# Antibody side chains against a phage head closure protein

The target is a phage head closure protein from Clostridium.

Target sequence: MTNRFKIKSSDLKQIISIERLSSNRNDDGILVERYNEILNVRARVVNIDGNESNNNQVIQNKVKIEFYIRFNPLVEIKDSDRINFKNNYFNITYIDNLDNRNRWLKIKGVKIE

Starting Fv, numbered sequentially along each chain: VH: EVKLVESEGGLVQPGSSMKFSCTASGFDFEEYWMAWVRQVPGKGLEWVANINEDGSITDYLDSLKSRFIISRDNAKNILYLQMSSLKSEDTATYYCAREEDNFLFDYWGQGTTLTVSS VL: DIVMTQSQKFMSTSVGDRVSVTCKASQNIKGSLAWYQQKPGQSPKALIYSASYRFSGVPDRFTGSGSGTDFTLTINNVQSEDLAYFCQQGREDTFTFGGGTKLEIK

A model of the two together, with the target as the first chain:
Amino acid sequence: MTNRFKIKSSDLKQIISIERLSSNRNDDGILVERYNEILNVRARVVNIDGNESNNNQVIQNKVKIEFYIRFNPLVEIKDSDRINFKNNYFNITYIDNLDNRNRWLKIKGVKIE
Amino acid sequence: EVKLVESEGGLVQPGSSMKFSCTASGFDFEEYWMAWVRQVPGKGLEWVANINEDGSITDYLDSLKSRFIISRDNAKNILYLQMSSLKSEDTATYYCAREEDNFLFDYWGQGTTLTVSS
Amino acid sequence: DIVMTQSQKFMSTSVGDRVSVTCKASQNIKGSLAWYQQKPGQSPKALIYSASYRFSGVPDRFTGSGSGTDFTLTINNVQSEDLAYFCQQGREDTFTFGGGTKLEIK
């Protein structure tokens, strides 16, 4: 019996925002960068525990989360985008179009401190 | 071509029940959340209910959840709305709609009119 | 629930004009706003998602802007068939629509 993970629509119980950095000039002509929400979608949110570190340095624990969302044919999510989940922000480290089926995306995020 | 076709509307008395169906074609019906949205004559739009891909999650406008039931038959590509204890304020054009992941409705049926009048 | 307000129910205009339709949310919805157009005798059609992105096939004379609570749909070169516009949010676990703005074409 296989132990492969399978995503169901009913697992998408959380809501997340995908944000993209854009640049605009203000009234003074100064370039201002701002993240804008490009998607607000249902997601499954899985905490990745077991962030094992053997280093002796004082390093903040990296909070790693896997986000599972439906594939969106209208909007391509980029590694340079970030995720907002309950007012916590995450850098995207990996995007996987699971089995290249254009059905589910797995997005790995690391919390921005 | 995405197409959503609602069943024929009607004129009913207060307290009656009615069931609308919506036949979907041109897309993989079982992969989308579906919804009912109604439009009261001369007024704006009001979301009624939605349902996820396999029917395991339903949600309703709070004032309607005791009287309205959304369901789907993925083998037949049909969305349903069962309405009971109908009131005059339920008079509206009812639209079948496909929900897109950005919490919006990208395709709508032509609408079907329910009139509840004594 | 989040209340969406379109304070102008009717706006008089002429073919070729530039008009702005406004929509106000009762609380911050960031960019989670859609705009719909409805012509007489037709169902609504999606125009704009995420406040400012046009659906495919929507002419560039439609421009969405705003964030947070205040949103605007700008319509350049108004056509004789531009009749009603609705805003909609879906940020929480419900969907709410504005009351709509009808253009009255002279």
């Amino acid at each position: 019996m296989t132990n492969r993970f399978k995503i169901k629509s009913s697992d998408l119980k959380q809501i997340i925002s995908i944000e993209r950095l854009s640049s605009n000039r203000n009234d003074d002509g100064i370039l201002v960068e701002r993240y804008n929400e490009i998607l607000n979608v249902r997601a499954r949110v899985v905490n990745i525990d077991g962030n094992e570190s053997n280093n002796n340095q004082v390093i903040q624990n990296k909070v790693k989360i896997e986000f599972y969302i439906r594939f969106n044919p209208l909007v391509e999510i980029k590694d340079s985008d970030r995720i907002n989940f309950k007012n916590n922000y995450f850098n995207i480290t990996y995007i996987d179009n699971l089995d290249n089926r254009n059905r589910w995306l797995k997005i790995k995020g690391v919390k921005i401190e | 071509e995405v197409k959503l076709v609602e069943s024929e509307g009607g004129l009913v008395q207060p307290g009656s029940s009615m069931k609308f169906s919506c036949t979907a074609s041109g897309f993989d019906f079982e992969e989308y959340w579906m919804a009912w949205v109604r439009q009261v004559p001369g007024k704006g739009l009001e979301w009624v209910a939605n349902i996820n891909e396999d029917g395991s999650i339903t949600d309703y406008l709070d004032s309607l959840k005791s009287r309205f039931i959304i369901s789907r038959d993925n083998a037949k590509n049909i969305l349903y709305l069962q309405m009971s204890s109908l009131k005059s304020e339920d008079t509206a054009t009812y639209y079948c709609a496909r929900e897109e992941d950005n919490f919006l409705f990208d395709y709508w049926g032509q609408g079907t009119t329910l009139t509840v009048s004594s | 629930d989040i209340v969406m307000t379109q304070s102008q129910k009717f706006m008089s205009t002429s073919v070729g004009d530039r008009v702005s339709v406004t929509c106000k949310a009762s609380q911050n919805i960031k960019g989670s706003l859609a705009w719909y157009q409805q012509k007489p005798g037709q169902s609504p059609k999606a125009l704009i998602y995420s406040a400012s992105y046009r659906f495919s096939g929507v002419p560039d004379r439609f421009t969405g802007s705003g964030s947070g609570t205040d949103f605007t749909l700008t319509i350049n070169n108004v056509q004789s068939e531009d009749l009603a516009y609705f805003c909609q949010q879906g940020r929480e676990d419900t969907f709410t629509f504005g009351g709509g703005t009808k253009l009255e074409i002279k």

All structures and outcomes here come from computation, and none was measured in an experiment.

## The CDR3 loops and their neighbours

Q: What does swapping VL Phe95 to Leu, in CDR-L3, do to the starting design?

A: The variant is predicted to bind worse, so the starting design remains the template on which swaps are made. Phe95 has no steady target contact, yet with Leu the complex cannot be modelled reliably. The contacts do not explain why.

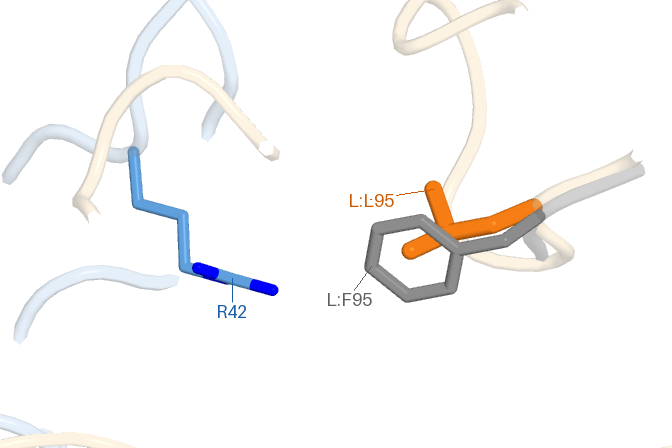
VL Phe95 to Leu beside target Arg42, with the old side chain gray, the new one orange and the target blue. Here and below, any dashes link polar atoms that lie close in one sampled model; only those that persist from model to model count as bonds in the text.

Q: How does VH Asn102 to Tyr, in CDR-H3, fare?

A: It is predicted to bind better and becomes the template. Asn only grazes target residues 38 to 41 and Asn72, whereas Tyr rests against Leu39, probably giving that hydrophobic side chain a broader partner. Next door, VH Asp101 gains a backbone-to-backbone hydrogen bond with target Arg42.

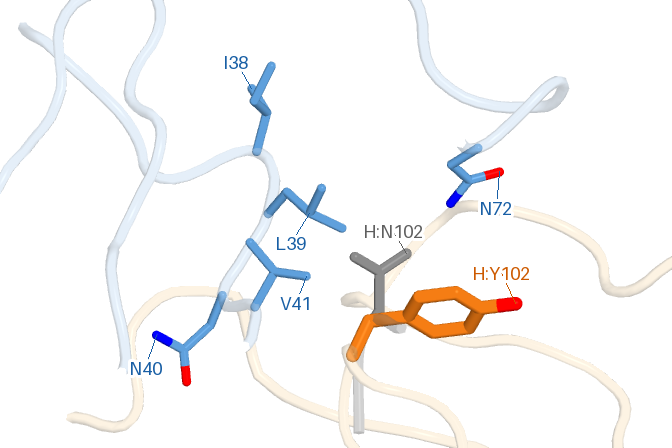
VH Asn102 to Tyr, with target Ile38, Leu39, Asn40, Val41 and Asn72.

Q: What follows from combining VH Glu53 to Leu, in CDR-H2, with VH Glu100 to Thr, in CDR-H3?

A: This variant is predicted to bind more tightly, and both swaps carry forward. Leu53 gives up a hydrogen bond to target Ser9 but still lies against Ser9 and Ser10. Position 100 hardly reaches target Arg42 either way. Two negative charges disappear together, so neither swap can be credited alone.

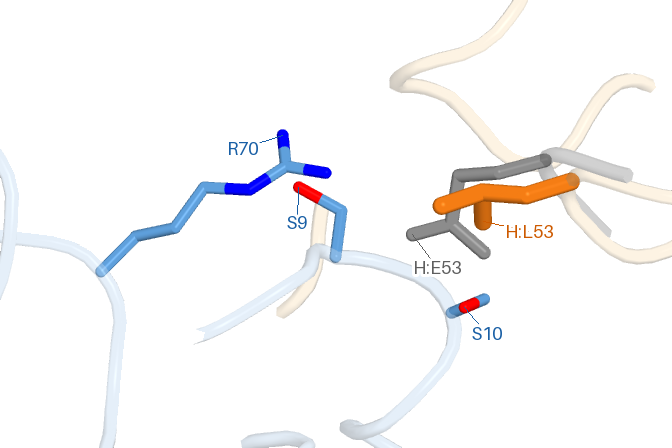
VH Glu53 to Leu, with target Ser9, Ser10 and Arg70.

Q: What is the effect of VL Gly31 to Thr, in CDR-L1?

A: Predicted binding is about the same, and the template keeps Gly. Thr retains the backbone hydrogen bond to target Glu37 and adds packing and a second bond. VL Ser32 loses its own bond to Glu37, which may cancel the gain.

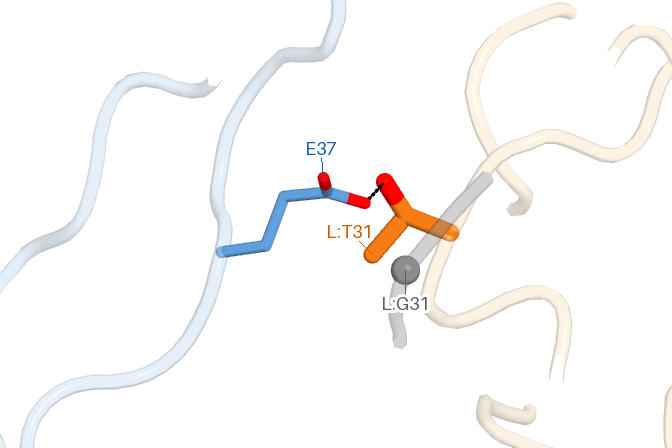
VL Gly31 to Thr, with target Glu37.

## CDR-H3 and CDR-L2

Q: What happens when VH Tyr102 to Ile accompanies VH Phe103 to Leu?

A: The variant is predicted to bind more weakly and is set aside. Ile102 contacts target Val41 as well as Leu39. Phe103 lies against target Ile15, Asn40, Val41 and Arg42, while Leu keeps only Ile15 and Arg42. That smaller footprint may matter, though either swap could be responsible.

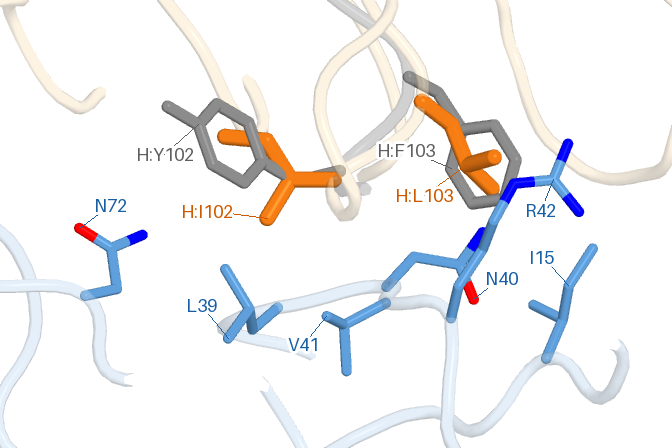
VH Tyr102 to Ile and Phe103 to Leu, with target Ile15, Leu39 to Arg42, and Asn72.

Q: How about VH Phe103 to Arg alone?

A: With Arg, the antibody is predicted to bind worse, so Phe stays. Arg still meets target Ile15 and Arg42 but loses Asn40 and Val41. It also brings a positive charge close to Arg42, which probably repels it.

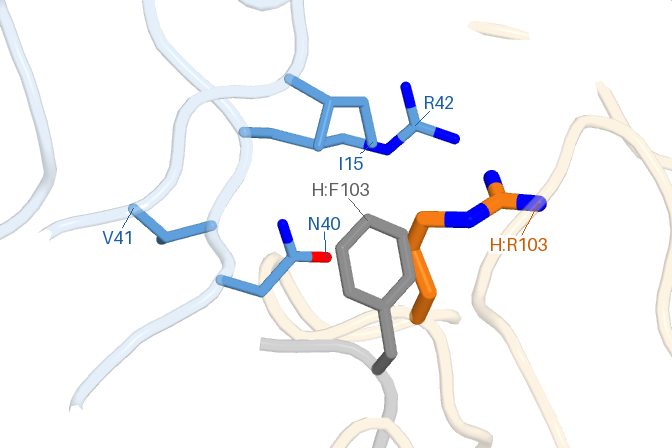
VH Phe103 to Arg, with target Ile15, Asn40, Val41 and Arg42.

Q: What does VL Tyr53 to Met do in CDR-L2?

A: It is predicted to bind about equally well, and the template is unchanged. Both side chains sit against target Val75, suggesting that this hydrophobic contact does not require a ring.

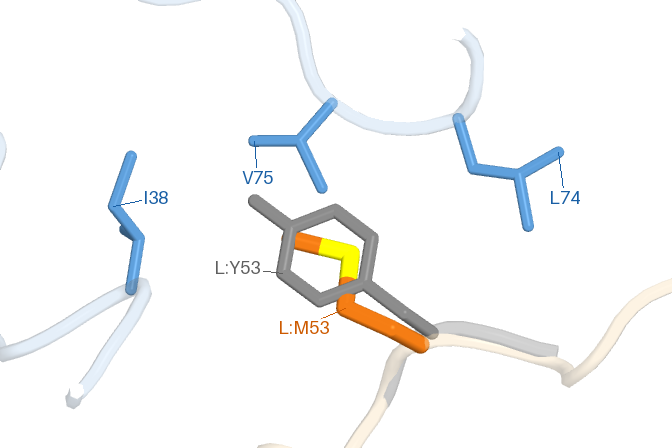
VL Tyr53 to Met, with target Ile38, Leu74 and Val75.

Q: How does VH Tyr102 to Asp compare with the template?

A: This variant is predicted to bind more weakly, and Tyr is retained. Asp touches both target Leu39 and Val41, where Tyr engages just Leu39. A carboxylate is costly to bury beside hydrophobic residues, so the chemistry of the contact probably outweighs its reach.

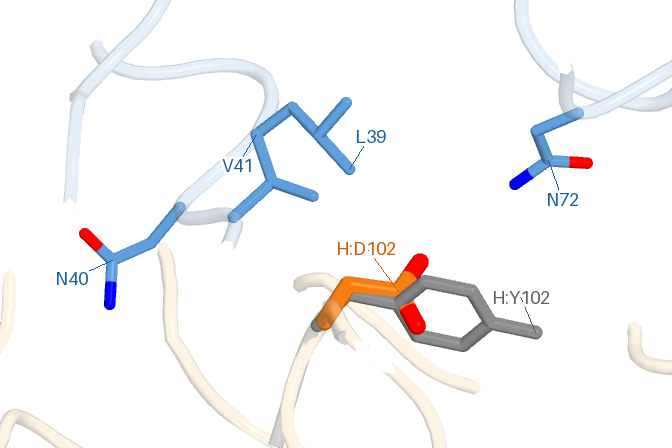
VH Tyr102 to Asp, with target Leu39, Asn40, Val41 and Asn72.

Q: What comes of VH Phe103 to Val?

A: The result is predicted to bind far worse and is dropped. Val only skims target Ile15, Asn40 and Arg42, and misses Val41. Although hydrophobic, it appears too short to fill the space the ring occupies.

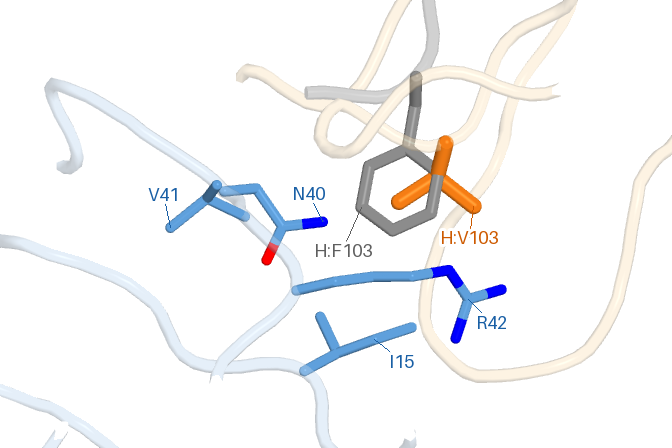
VH Phe103 to Val, with target Ile15, Asn40, Val41 and Arg42.

## CDR-L3 and CDR-H3

Q: How does the design respond to VL Gly90 to Ile, in CDR-L3?

A: It is predicted to bind much more weakly, so Gly remains. Neither residue does more than brush target Asn40, but VH Phe103 loses its packing against target Asn40 and Val41. The added bulk may act indirectly by displacing CDR-H3.

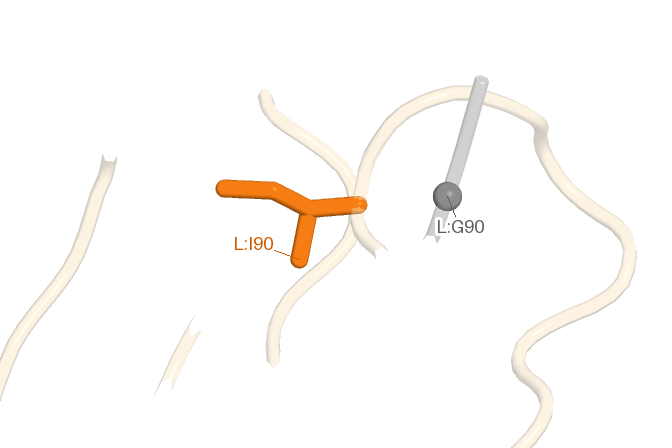
VL Gly90 to Ile, with no target residue near enough to be drawn.

Q: What about VH Phe103 to Tyr together with VL Asp93 to Phe, in CDR-L3?

A: This combination is predicted to bind far worse, and neither swap is kept. Phe93 reaches target Ile15, where Asp has no steady partner, but Tyr103 is left with only a glancing contact to target Asn40. The antibody shifts on the target, and VL Gly31 and Ser32 lose hydrogen bonds to target Glu37. The two swaps' effects cannot be separated.

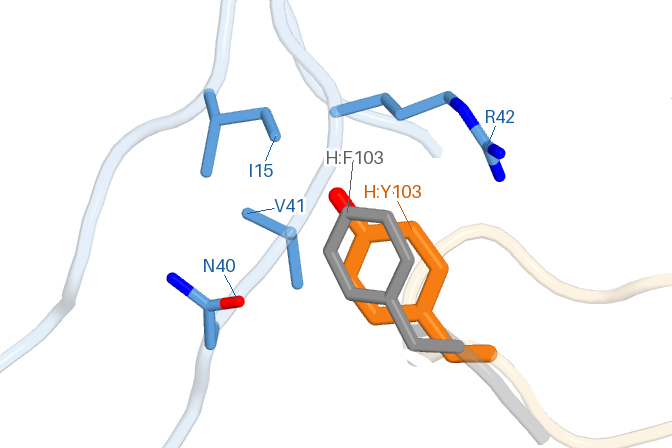
VH Phe103 to Tyr, with target Ile15, Asn40, Val41 and Arg42.

Q: What is the outcome of VL Asp93 to Asn?

A: The variant is predicted to bind much like the template, which keeps Asp. Asn adds a hydrogen bond to target Arg42, showing that a new bond need not bring a net gain.

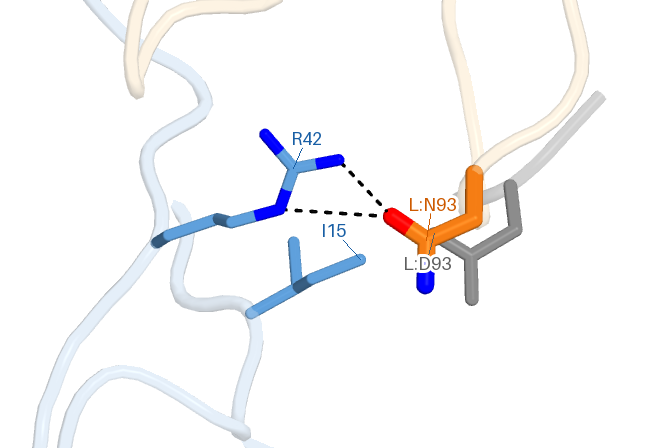
VL Asp93 to Asn, with target Ile15 and Arg42.

Q: How does VL Gly90 to Leu turn out?

A: It is predicted to bind far more weakly and is discarded. Leu's backbone forms a hydrogen bond with target Asn40, but VH Phe103 again comes away from target Asn40 and Val41. Two bulky replacements now share this loss, suggesting that Gly leaves room the interface needs.

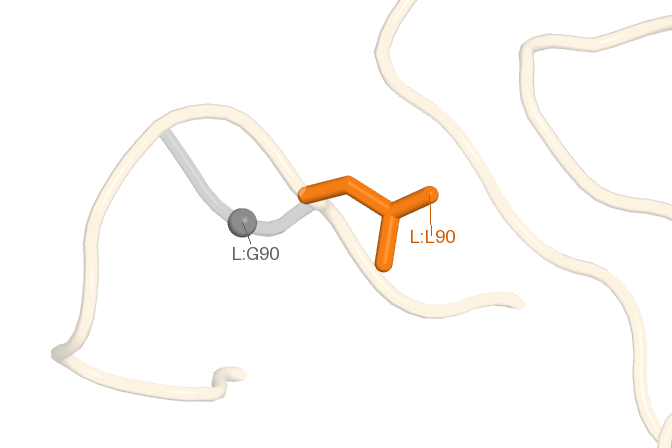
VL Gly90 to Leu, with no target residue close enough to appear.

Q: What if VH Phe103 to Tyr is paired with VL Ser56 to Thr, in CDR-L2?

A: The pair is predicted to bind worse, leaving the template as it is. Thr56, like Ser, scarcely meets target Leu74. Tyr103 keeps target Ile15, Asn40 and Arg42 but loses Val41. A poorly accommodated hydroxyl is a plausible cause, although Tyr is not tested alone.

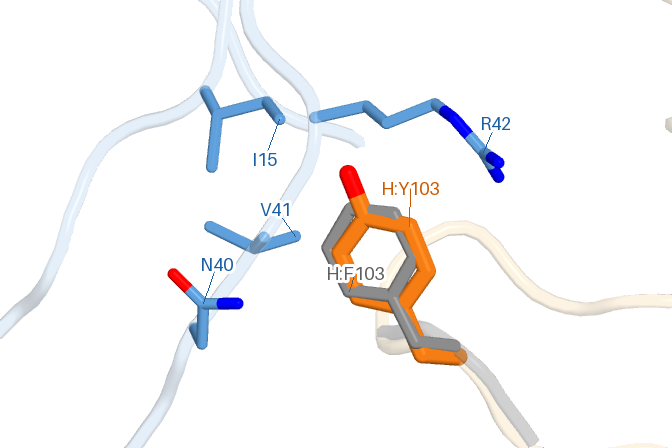
VH Phe103 to Tyr, shown among target Ile15, Asn40, Val41 and Arg42.

## The edges and centre of the site

Q: What does VH Leu53 to Gln do in CDR-H2?

A: With Gln, the design is predicted to bind more tightly and becomes the template. Gln preserves the packing against target Ser9 and Ser10 and adds a hydrogen bond to the Ser9 backbone. Its amide may suit these polar residues because it can bond, unlike Leu, without carrying the original Glu's charge.

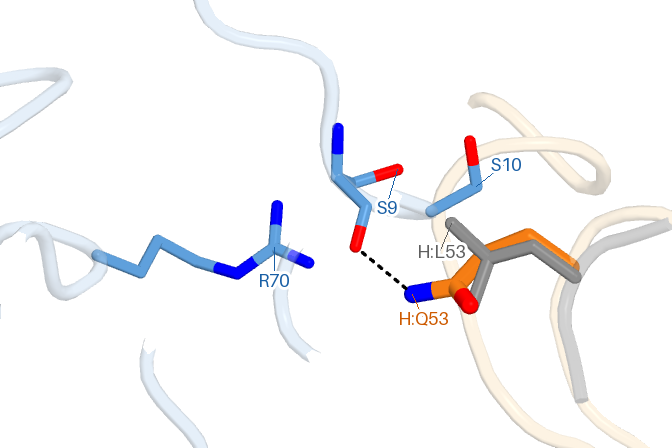
VH Leu53 to Gln, with target Ser9, Ser10 and Arg70.

Q: What results from VL Lys30 to Gly, in CDR-L1?

A: The variant is predicted to bind worse, so Lys stays. Lys lies along target Glu37, which Gly hardly reaches. Losing that packing, and perhaps a positive charge near the acid, is the likely cost.

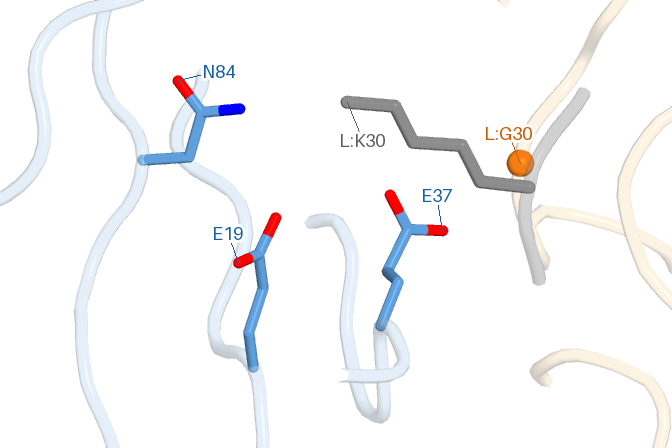
VL Lys30 to Gly, with target Glu19, Glu37 and Asn84.

Q: How does VH Phe103 to Arg fare on the template that carries VH Gln53?

A: Here it is predicted to bind far worse, and Phe is kept. Of the ring's packing partners, Arg retains only target Ile15. Its charge again sits near target Arg42, consistent with repulsion on top of lost packing.

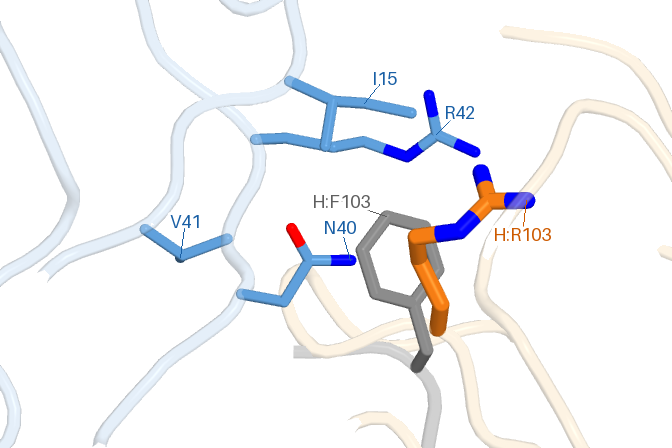
VH Phe103 to Arg, shown among target Ile15, Asn40, Val41 and Arg42.

## The whole interface

The best design carries VH Glu53 to Gln, VH Glu100 to Thr and VH Asn102 to Tyr, with VL unchanged. It is predicted to bind far better than the starting design, and its interface is modelled with confidence.

Final sequence: VH: EVKLVESEGGLVQPGSSMKFSCTASGFDFEEYWMAWVRQVPGKGLEWVANINQDGSITDYLDSLKSRFIISRDNAKNILYLQMSSLKSEDTATYYCARETDYFLFDYWGQGTTLTVSS VL: DIVMTQSQKFMSTSVGDRVSVTCKASQNIKGSLAWYQQKPGQSPKALIYSASYRFSGVPDRFTGSGSGTDFTLTINNVQSEDLAYFCQQGREDTFTFGGGTKLEIK

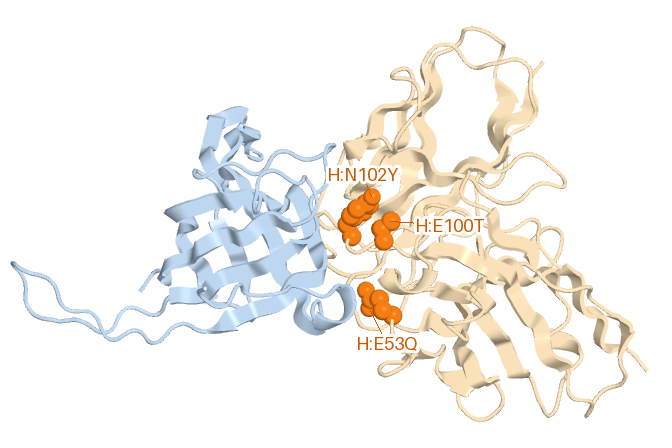
The final complex, with the target pale blue, the binder pale orange and side chains that differ from the start as orange spheres.

The predictions favor an aromatic pair in CDR-H3: VH Phe103 against target Ile15, Asn40, Val41 and Arg42, and VH Tyr102 against target Leu39. Complementary charges surround it, with VH Glu99 at target Arg42, VH Asp101 at target Arg70 and VL Arg91 at target Glu37, though no variant swaps these residues.

At the edges, they favor a neutral polar side chain at VH 53 for target Ser9 and Ser10, and Lys over Gly at VL 30 beside target Glu37. Either Tyr or Met at VL 53 serves for target Val75.

They disfavor a small or positively charged residue at VH 103, an acid at VH 102, bulk at VL 90 and Leu at VL 95. Every variant that replaces VH Phe103 or loosens its packing is predicted to bind more weakly, so the predictions favor keeping that ring and the room around it.